Target, cytochrome c-555 from Prosthecochloris aestuarii: AVTKADVEQYDLANGKTVYDANCASCHAAGIMGAPKTGTARKWNSRLPQGLATMIEKSVAGYEGEYRGSKTFMPAKGGNPDLTDKQVGDAVAYMVNEVL

Starting minibinder, 94 residues: SREERRKELIKEQAKDAVDYYEKEIKETKDPSLKREFEIQLDFFKKYGKELSPEVVIDYLKKLDKNPKLKGKALEDAKIPLKSILEGLEFIRKQ

Backbone model:
């Protein structure tokens, strides 16, 4: 399980900044299968894999499935200029919103 | 129908995106972020209810032609839209 202690190892303020500029276009409303920020039921199935795994998938890009249809999370939210640290902070921010 | 329900979800998501960006525009004090959010808001108001690769491509072309938007500011504004395009093209192939 992911805990508050896990997410607090990241810079959550920086995470929000990165999220607002790069990730919110999909995650704020949950478009194209993106888990909607702040909606626990959209995140609960993903939390068991752990924060490190969610960050790795966000950095590399991820093809998932939802009800038999494939979905796609672009690498680094579509911004190749982001560092792994910036992506990690943003993922931790989003996870923290549902803990 | 399934297609009608999907379109209704998309309309709700477009409204949620508009609400998010309207809130961020009111709250941010960073002018460059505010400009970026205003571009995203404009996009979602115009096209958020019927997203397609074609409308995103057209909007990106309009941004390229906007004389008030250049350099890093233009690139930054395009990044979230390019991410949406990538996702839409993936879904279309399915």
């Amino acid at each position: 399980a992911v805990t508050k202690a896990d997410v607090e190892q990241y810079d959550l303020a920086n995470g929000k900044t990165v999220y607002d500029a790069n990730c919110a276009s999909c995650h704020a409303a949950g478009i194209m299968g993106a888990p909607k920020t702040g909606t626990a039921r959209k995140w609960n199935s993903r939390l068991p894999q752990g924060l490190a795994t969610m960050i790795e998938k966000s950095v590399a890009g991820y093809e998932g499935e939802y009800r038999g249809s494939k979905t796609f999370m672009p690498a680094k939210g579509g911004n190749p200029d982001l560092t792994d640290k910036q992506v990690g902070d943003a993922v931790a921010y989003m996870v923290n919103e549902v803990l | 129908s399934r297609e009608e329900r999907r379109k209704e979800l998309i309309k709700e998501q477009a409204k949620d995106a508009v609400d998010y960006y309207e809130k961020e525009i009111k709250e941010t004090k960073d002018p460059s972020l505010k400009r970026e959010f205003e571009i995203q808001l404009d996009f979602f108001k115009k096209y958020g209810k019927e997203l397609s690769p074609e409308v995103v491509i057209d909007y990106l072309k309009k941004l390229d032609k906007n004389p008030k938007l250049k350099g890093k500011a233009l690139e930054d504004a395009k990044i979230p839209l390019k991410s949406i395009l990538e996702g839409l093209e993936f879904i279309r192939k399915q």

The site ran from a helical stretch of the target (Lys16 to Ala28), across a loop bearing Ile31 and Met32, to a strand patch (Glu63, Lys70, Thr71, Phe72) and the loop beyond it (Pro74 to Asn79). Binder helices 1 and 2 met the helical stretch and the first loop, while helix 4 reached from target Ser25, Ile31 and Met32 to the strands and the later loop.

All structures, and all gains, losses and ties, were computed rather than measured. Each design was made from and compared with the reference, meaning the best binder up to that point, initially the starting sequence.

## Design 1: helices 1 and 4

The replacement set Q13N/D16E/I84M/F90R was predicted to underperform the reference by a wide margin. In the reference, binder Gln13 hydrogen-bonded to the target's Gly30 backbone, Asp16 formed a salt bridge with target Lys36, Ile84 lay against target Ser25, Ile31 and Met32, and Phe90 covered the strand patch. The variant could not be placed reliably on the target, and no single replacement could be blamed.

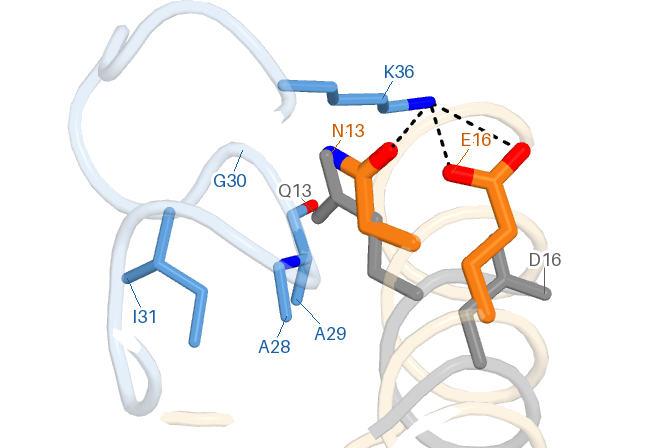
Q13N and D16E near target Ala29, Gly30, Ile31 and Lys36, with old side chains gray, new ones orange and target residues blue. The close-ups each come from a single predicted structure, whose polar contacts are dashed; the text counts only contacts that most of the models share.

## Design 2: positions 84 and 90

Compared with the reference, the binder carrying I84F/F90E showed a large loss of predicted affinity. Its binding geometry was uncertain. A ring at binder position 84 may have crowded target Ile31 and Met32, and glutamate at 90 would have traded a broad packing surface for a negative charge near target Glu63.

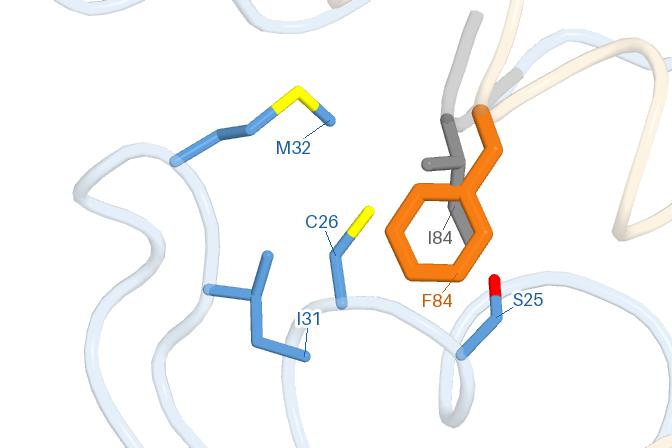
I84F beside target Ser25, Cys26, Ile31 and Met32.

## Design 3: positions 20 and 90

The Y20F/F90K variant was expected to bind far more weakly than the reference. Binder Tyr20 had rested on target Tyr19, Ala24 and Ala28 and hydrogen-bonded to Asp20. Phenylalanine kept that ring without its hydroxyl, while lysine removed the ring facing the strand patch. No dependable complex emerged, and this design could not separate the two effects.

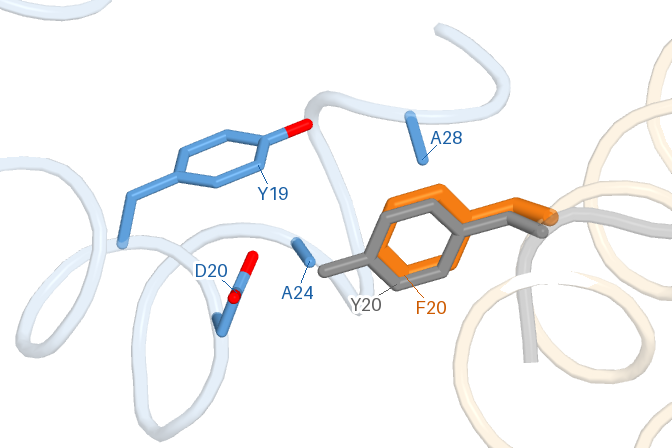
Y20F with target Tyr19, Asp20, Ala24 and Ala28.

## Design 4: helices 1, 2 and 4

For Y20G/E36Y/I84F/F90H, the affinity prediction was a steep decline from the reference. Glycine removed the binder side chain that had covered target Tyr19, Ala24 and Ala28, and it also tends to destabilize helices. Two packing residues of helix 4 changed as well, whereas binder Glu36 had only grazed target Ala21. Without a trustworthy model of the complex, the cause stayed open.

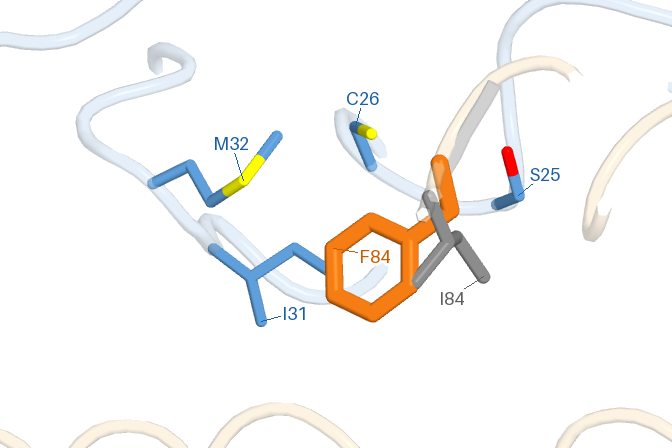
I84F among target Ser25, Cys26, Ile31 and Met32.

## Design 5: position 80

The single replacement P80W fell far short of the reference in the prediction. Binder Pro80 had made only glancing contact with target Ala21 and Ser25, yet the variant found no convincing placement. There may have been no room for tryptophan: a light contact need not mean an empty pocket.

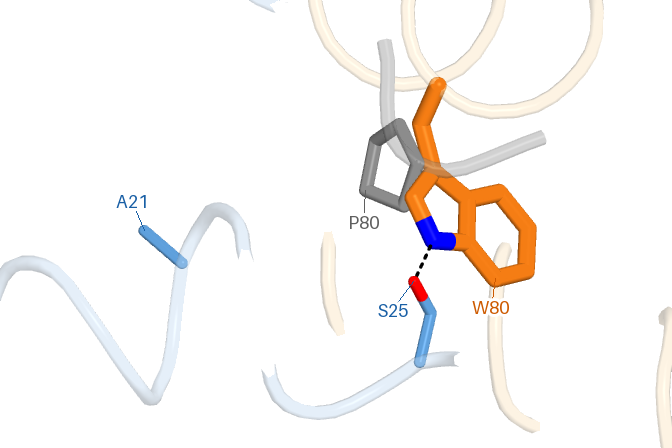
P80W near target Ala21 and Ser25.

## Design 6: position 20

Relative to the reference, the binder with Y20L lost much of its computed affinity. Leucine offered neither the flat ring that had lain on target Tyr19, Ala24 and Ala28 nor the hydrogen bond to Asp20. Its own contacts could not be established, but the result suggested that hydrophobicity alone was not enough here.

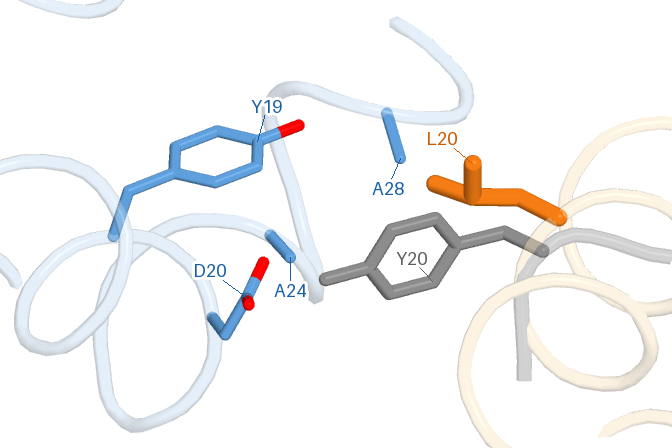
Y20L facing target Tyr19, Asp20, Ala24 and Ala28.

## Design 7: helices 1, 3 and 4

Much weaker binding than the reference was expected of Y20F/L60F/E86A/F90E. Binder Leu60 had no lasting target contact, but Glu86 had leaned on target Phe72 and Pro74, next to binder Phe90. Changing both neighbours plausibly loosened that end of helix 4, although the modelled complex was too uncertain to show it.

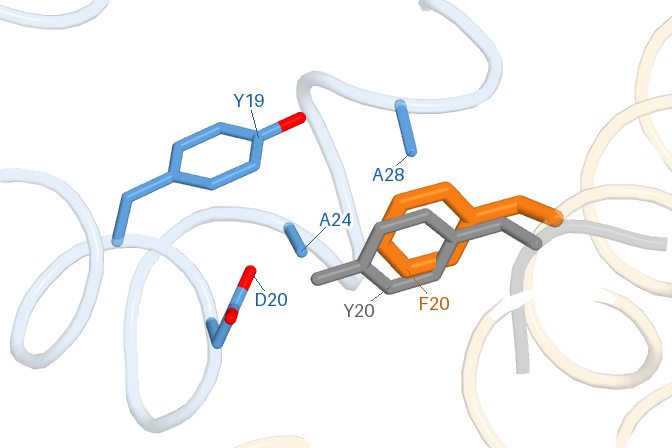
Y20F alongside target Tyr19, Asp20, Ala24 and Ala28.

## Design 8: position 79

The affinity estimate for I79R was an improvement over the reference. Isoleucine and arginine both lay against target Asn79, and no new hydrogen bond or salt bridge appeared. A long polar side chain may have suited this polar loop, but the contacts did not explain the gain. This design became the reference.

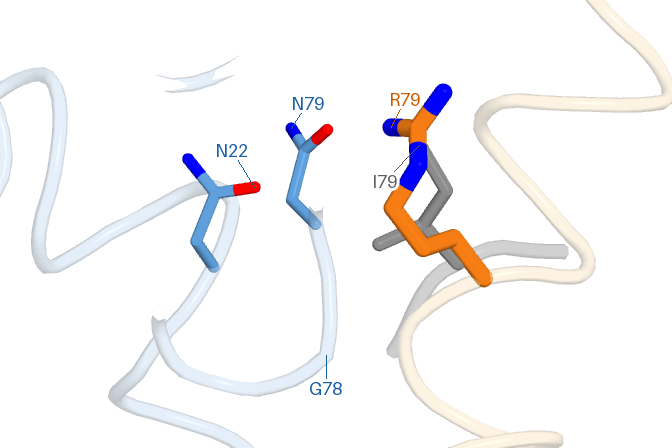
I79R near target Asn22, Gly78 and Asn79.

## Design 9: positions 86 and 90

The pair E86K/F90K was predicted to perform far below the reference. Binder Lys90 formed a salt bridge with target Glu63 and still met Phe72, but gave up Lys70 and Thr71. Binder Lys86 scarcely reached target Phe72, and elsewhere the hydrogen bond to target Gly77 and some packing on Ile31 disappeared. The new charge pair apparently could not make up for these losses.

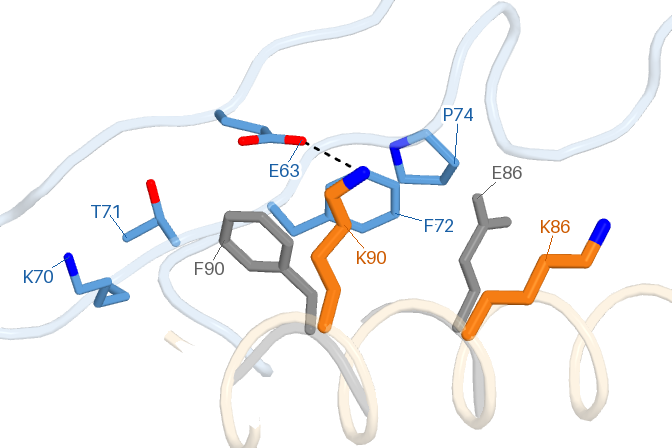
F90K and E86K with target Glu63, Lys70, Thr71, Phe72 and Pro74.

## Design 10: positions 17 and 20

Against the reference, the binder carrying A17S/Y20F gained predicted affinity. Binder Ser17, like the alanine, only brushed target Ala29. Phe20 kept the ring's contacts with target Tyr19, Ala24 and Ala28 and packed against Asp20 instead of hydrogen-bonding to it. The hydroxyl thus seemed dispensable, and the earlier losses involving Y20F more likely came from accompanying changes such as those at position 90. Neither replacement was tested alone, and both entered the reference.

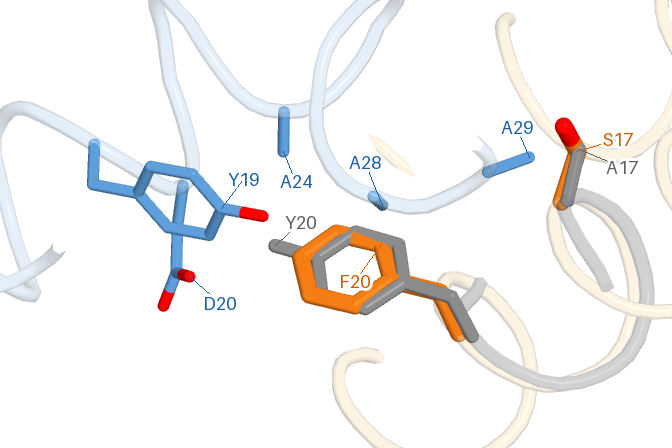
Y20F and A17S beside target Tyr19, Asp20, Ala24, Ala28 and Ala29.

## Design 11: position 90

The F90N variant was expected to bind much less tightly than the reference. Binder Phe90 had spanned target Glu63, Lys70, Thr71 and Phe72, whereas the small, polar asparagine reached only Phe72. This isolated position 90 and suggested that the patch needed a broad nonpolar surface. Even charged residues such as lysine and glutamate have hydrocarbon stems on which a ring can rest.

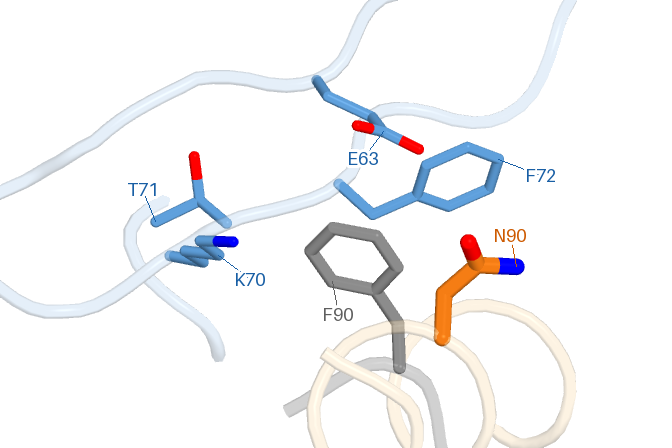
F90N opposite target Glu63, Lys70, Thr71 and Phe72.

## Design 12: positions 88 and 91

With L88W/I91W, modelled affinity declined sharply from the reference. Both tryptophans kept contact with target Met32, and Trp91 also reached target Tyr66, Ser69 and Lys70, hydrogen-bonding to Ser69. However, binder Ile84 lost target Ile31 and Met32, and binder Glu86 lost Phe72. The added bulk probably shifted helix 4 out of its close fit.

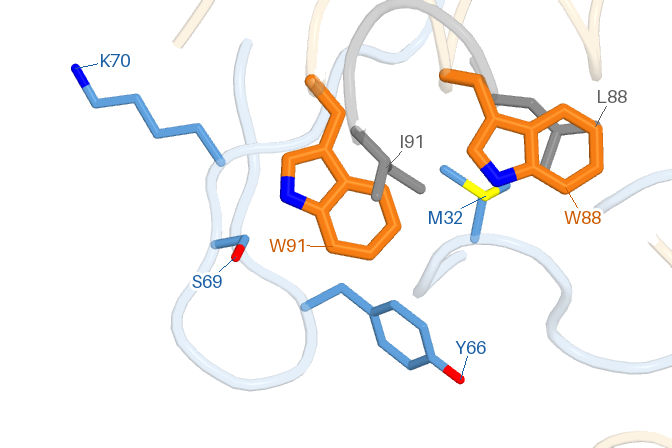
I91W and L88W with target Met32, Tyr66, Ser69 and Lys70.

## Design 13: positions 16, 24, 58 and 79

The set D16E/E24R/D58E/R79I roughly matched the reference in predicted binding. Binder Glu24 had paired with target Lys16 while sitting near the like-charged Asp20. Arginine reversed this, bridging to Asp20 while close to Lys16. Binder Glu16 preserved the salt bridge to target Lys36, Glu58 stayed off the interface, and the return to Ile79 lost contact with target Gly78. The effects may have been small or may have cancelled, and none of these replacements was kept.

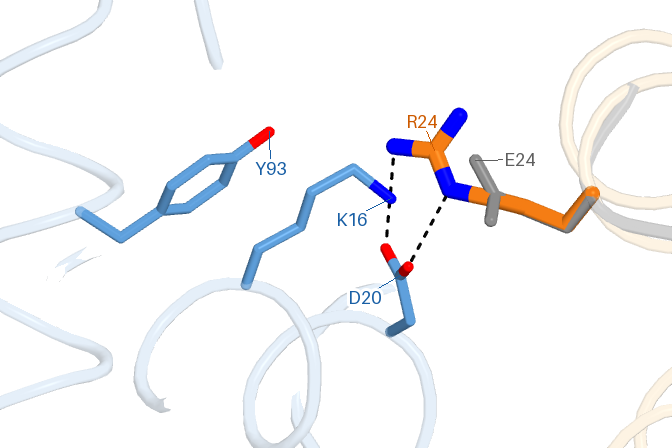
E24R near target Lys16, Asp20 and Tyr93.

## Design 14: positions 24, 36, 37 and 79

Compared with the reference, the binder carrying E24R/E36I/F37L/R79I showed a slight gain in computed affinity. Arg24 again bridged to target Asp20 and now hydrogen-bonded to Tyr93, while binder Glu27 took up the salt bridge with target Lys16. On helix 2, Ile36 and the unchanged Leu33 settled against target Ala21, and Leu37 retained the contact with target Asp20.

Design 13 had shared E24R and R79I, so nonpolar cover for target Ala21 was a plausible source of the edge, though no variant isolated it. All four replacements passed into the reference.

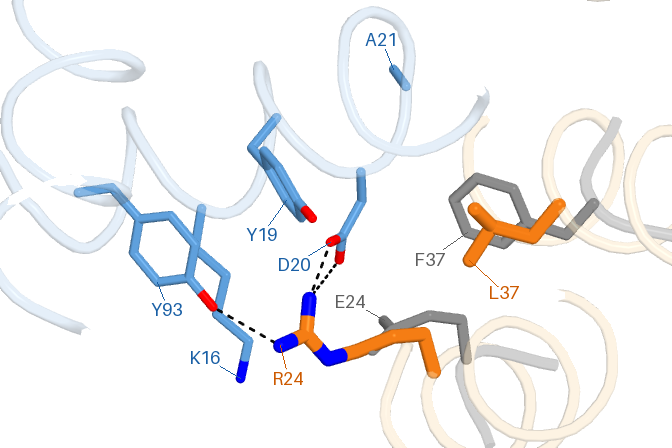
E24R and F37L with target Lys16, Tyr19, Asp20, Ala21 and Tyr93.

## Design 15: positions 20, 24, 33 and 90

F20W/R24N/L33R/F90M was expected to hold the target far more weakly than the reference did. Binder Trp20 lost target Tyr19, the short Asn24 gave up the bonds to target Asp20 and Tyr93, and Met90 kept only Phe72 of the strand patch. Arg33 added a hydrogen bond to the target's Asp20 backbone, but binder Tyr21 and Glu27 lost their polar contacts. The damage appeared to involve both ends of the interface.

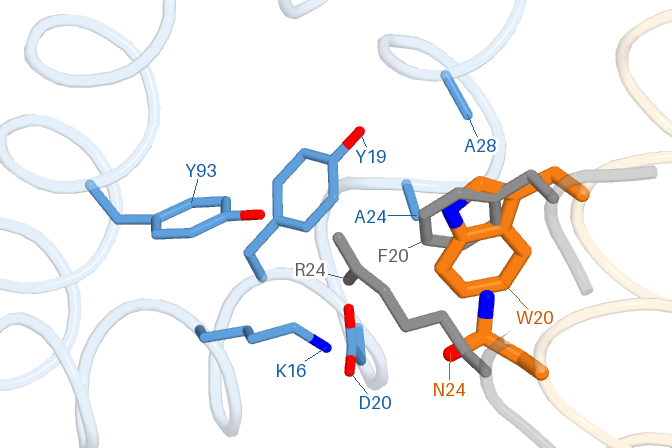
F20W and R24N beside target Lys16, Tyr19, Asp20, Ala24, Ala28 and Tyr93.

## Design 16: position 83

The affinity prediction for S83R was a decline from the reference. Binder Ser83 had hydrogen-bonded to the backbone of target Gly77. Arginine bonded instead to the backbone of target Phe72 and lay against Cys26 and Pro74, while binder Glu86 lost Phe72 and binder Phe90 lost Glu63. The longer side chain seemed to disturb its neighbours, and serine was retained.

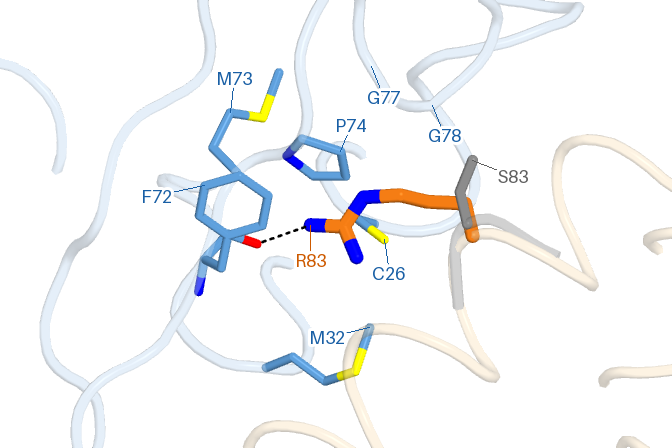
S83R among target Cys26, Phe72, Pro74 and Gly77.

## The resulting binder and what the target favored

Design 14 was the best overall, predicted to bind far better than the start and with a confidently modelled interface. Its net replacements were A17S/Y20F/E24R/E36I/F37L, position 79 having returned to isoleucine.

Final sequence: SREERRKELIKEQAKDSVDFYEKRIKETKDPSLKRILEIQLDFFKKYGKELSPEVVIDYLKKLDKNPKLKGKALEDAKIPLKSILEGLEFIRKQ

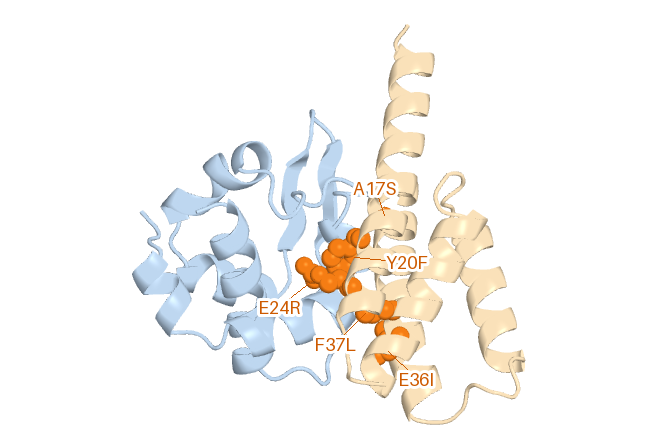
The whole final complex, with the target pale blue, the binder pale orange and side chains that differ from the start as orange spheres.

The predictions favored an aromatic ring at each end of the interface: binder Phe20 on target Tyr19, Ala24 and Ala28, and binder Phe90 across the strand patch. Leucine at 20 and asparagine at 90 were each very costly alone, and every design that replaced Phe90 fared far worse. Between the rings, the best designs kept aliphatic Ile84, Leu88 and Ile91 around target Met32, a small Ser83 bonding to target Gly77, Gln13 at the target's Gly30 backbone, and an acid at 16 facing target Lys36.

More tentatively, the predictions favored binder Arg24 and Glu27 opposite target Asp20 and Lys16, with nonpolar side chains at 33 and 36 over target Ala21. Binder position 79 accepted isoleucine or arginine, with arginine ahead when compared directly. The changes to avoid were added bulk at binder positions 80, 83 or the 88/91 pair, and new polar contacts gained at the expense of existing packing.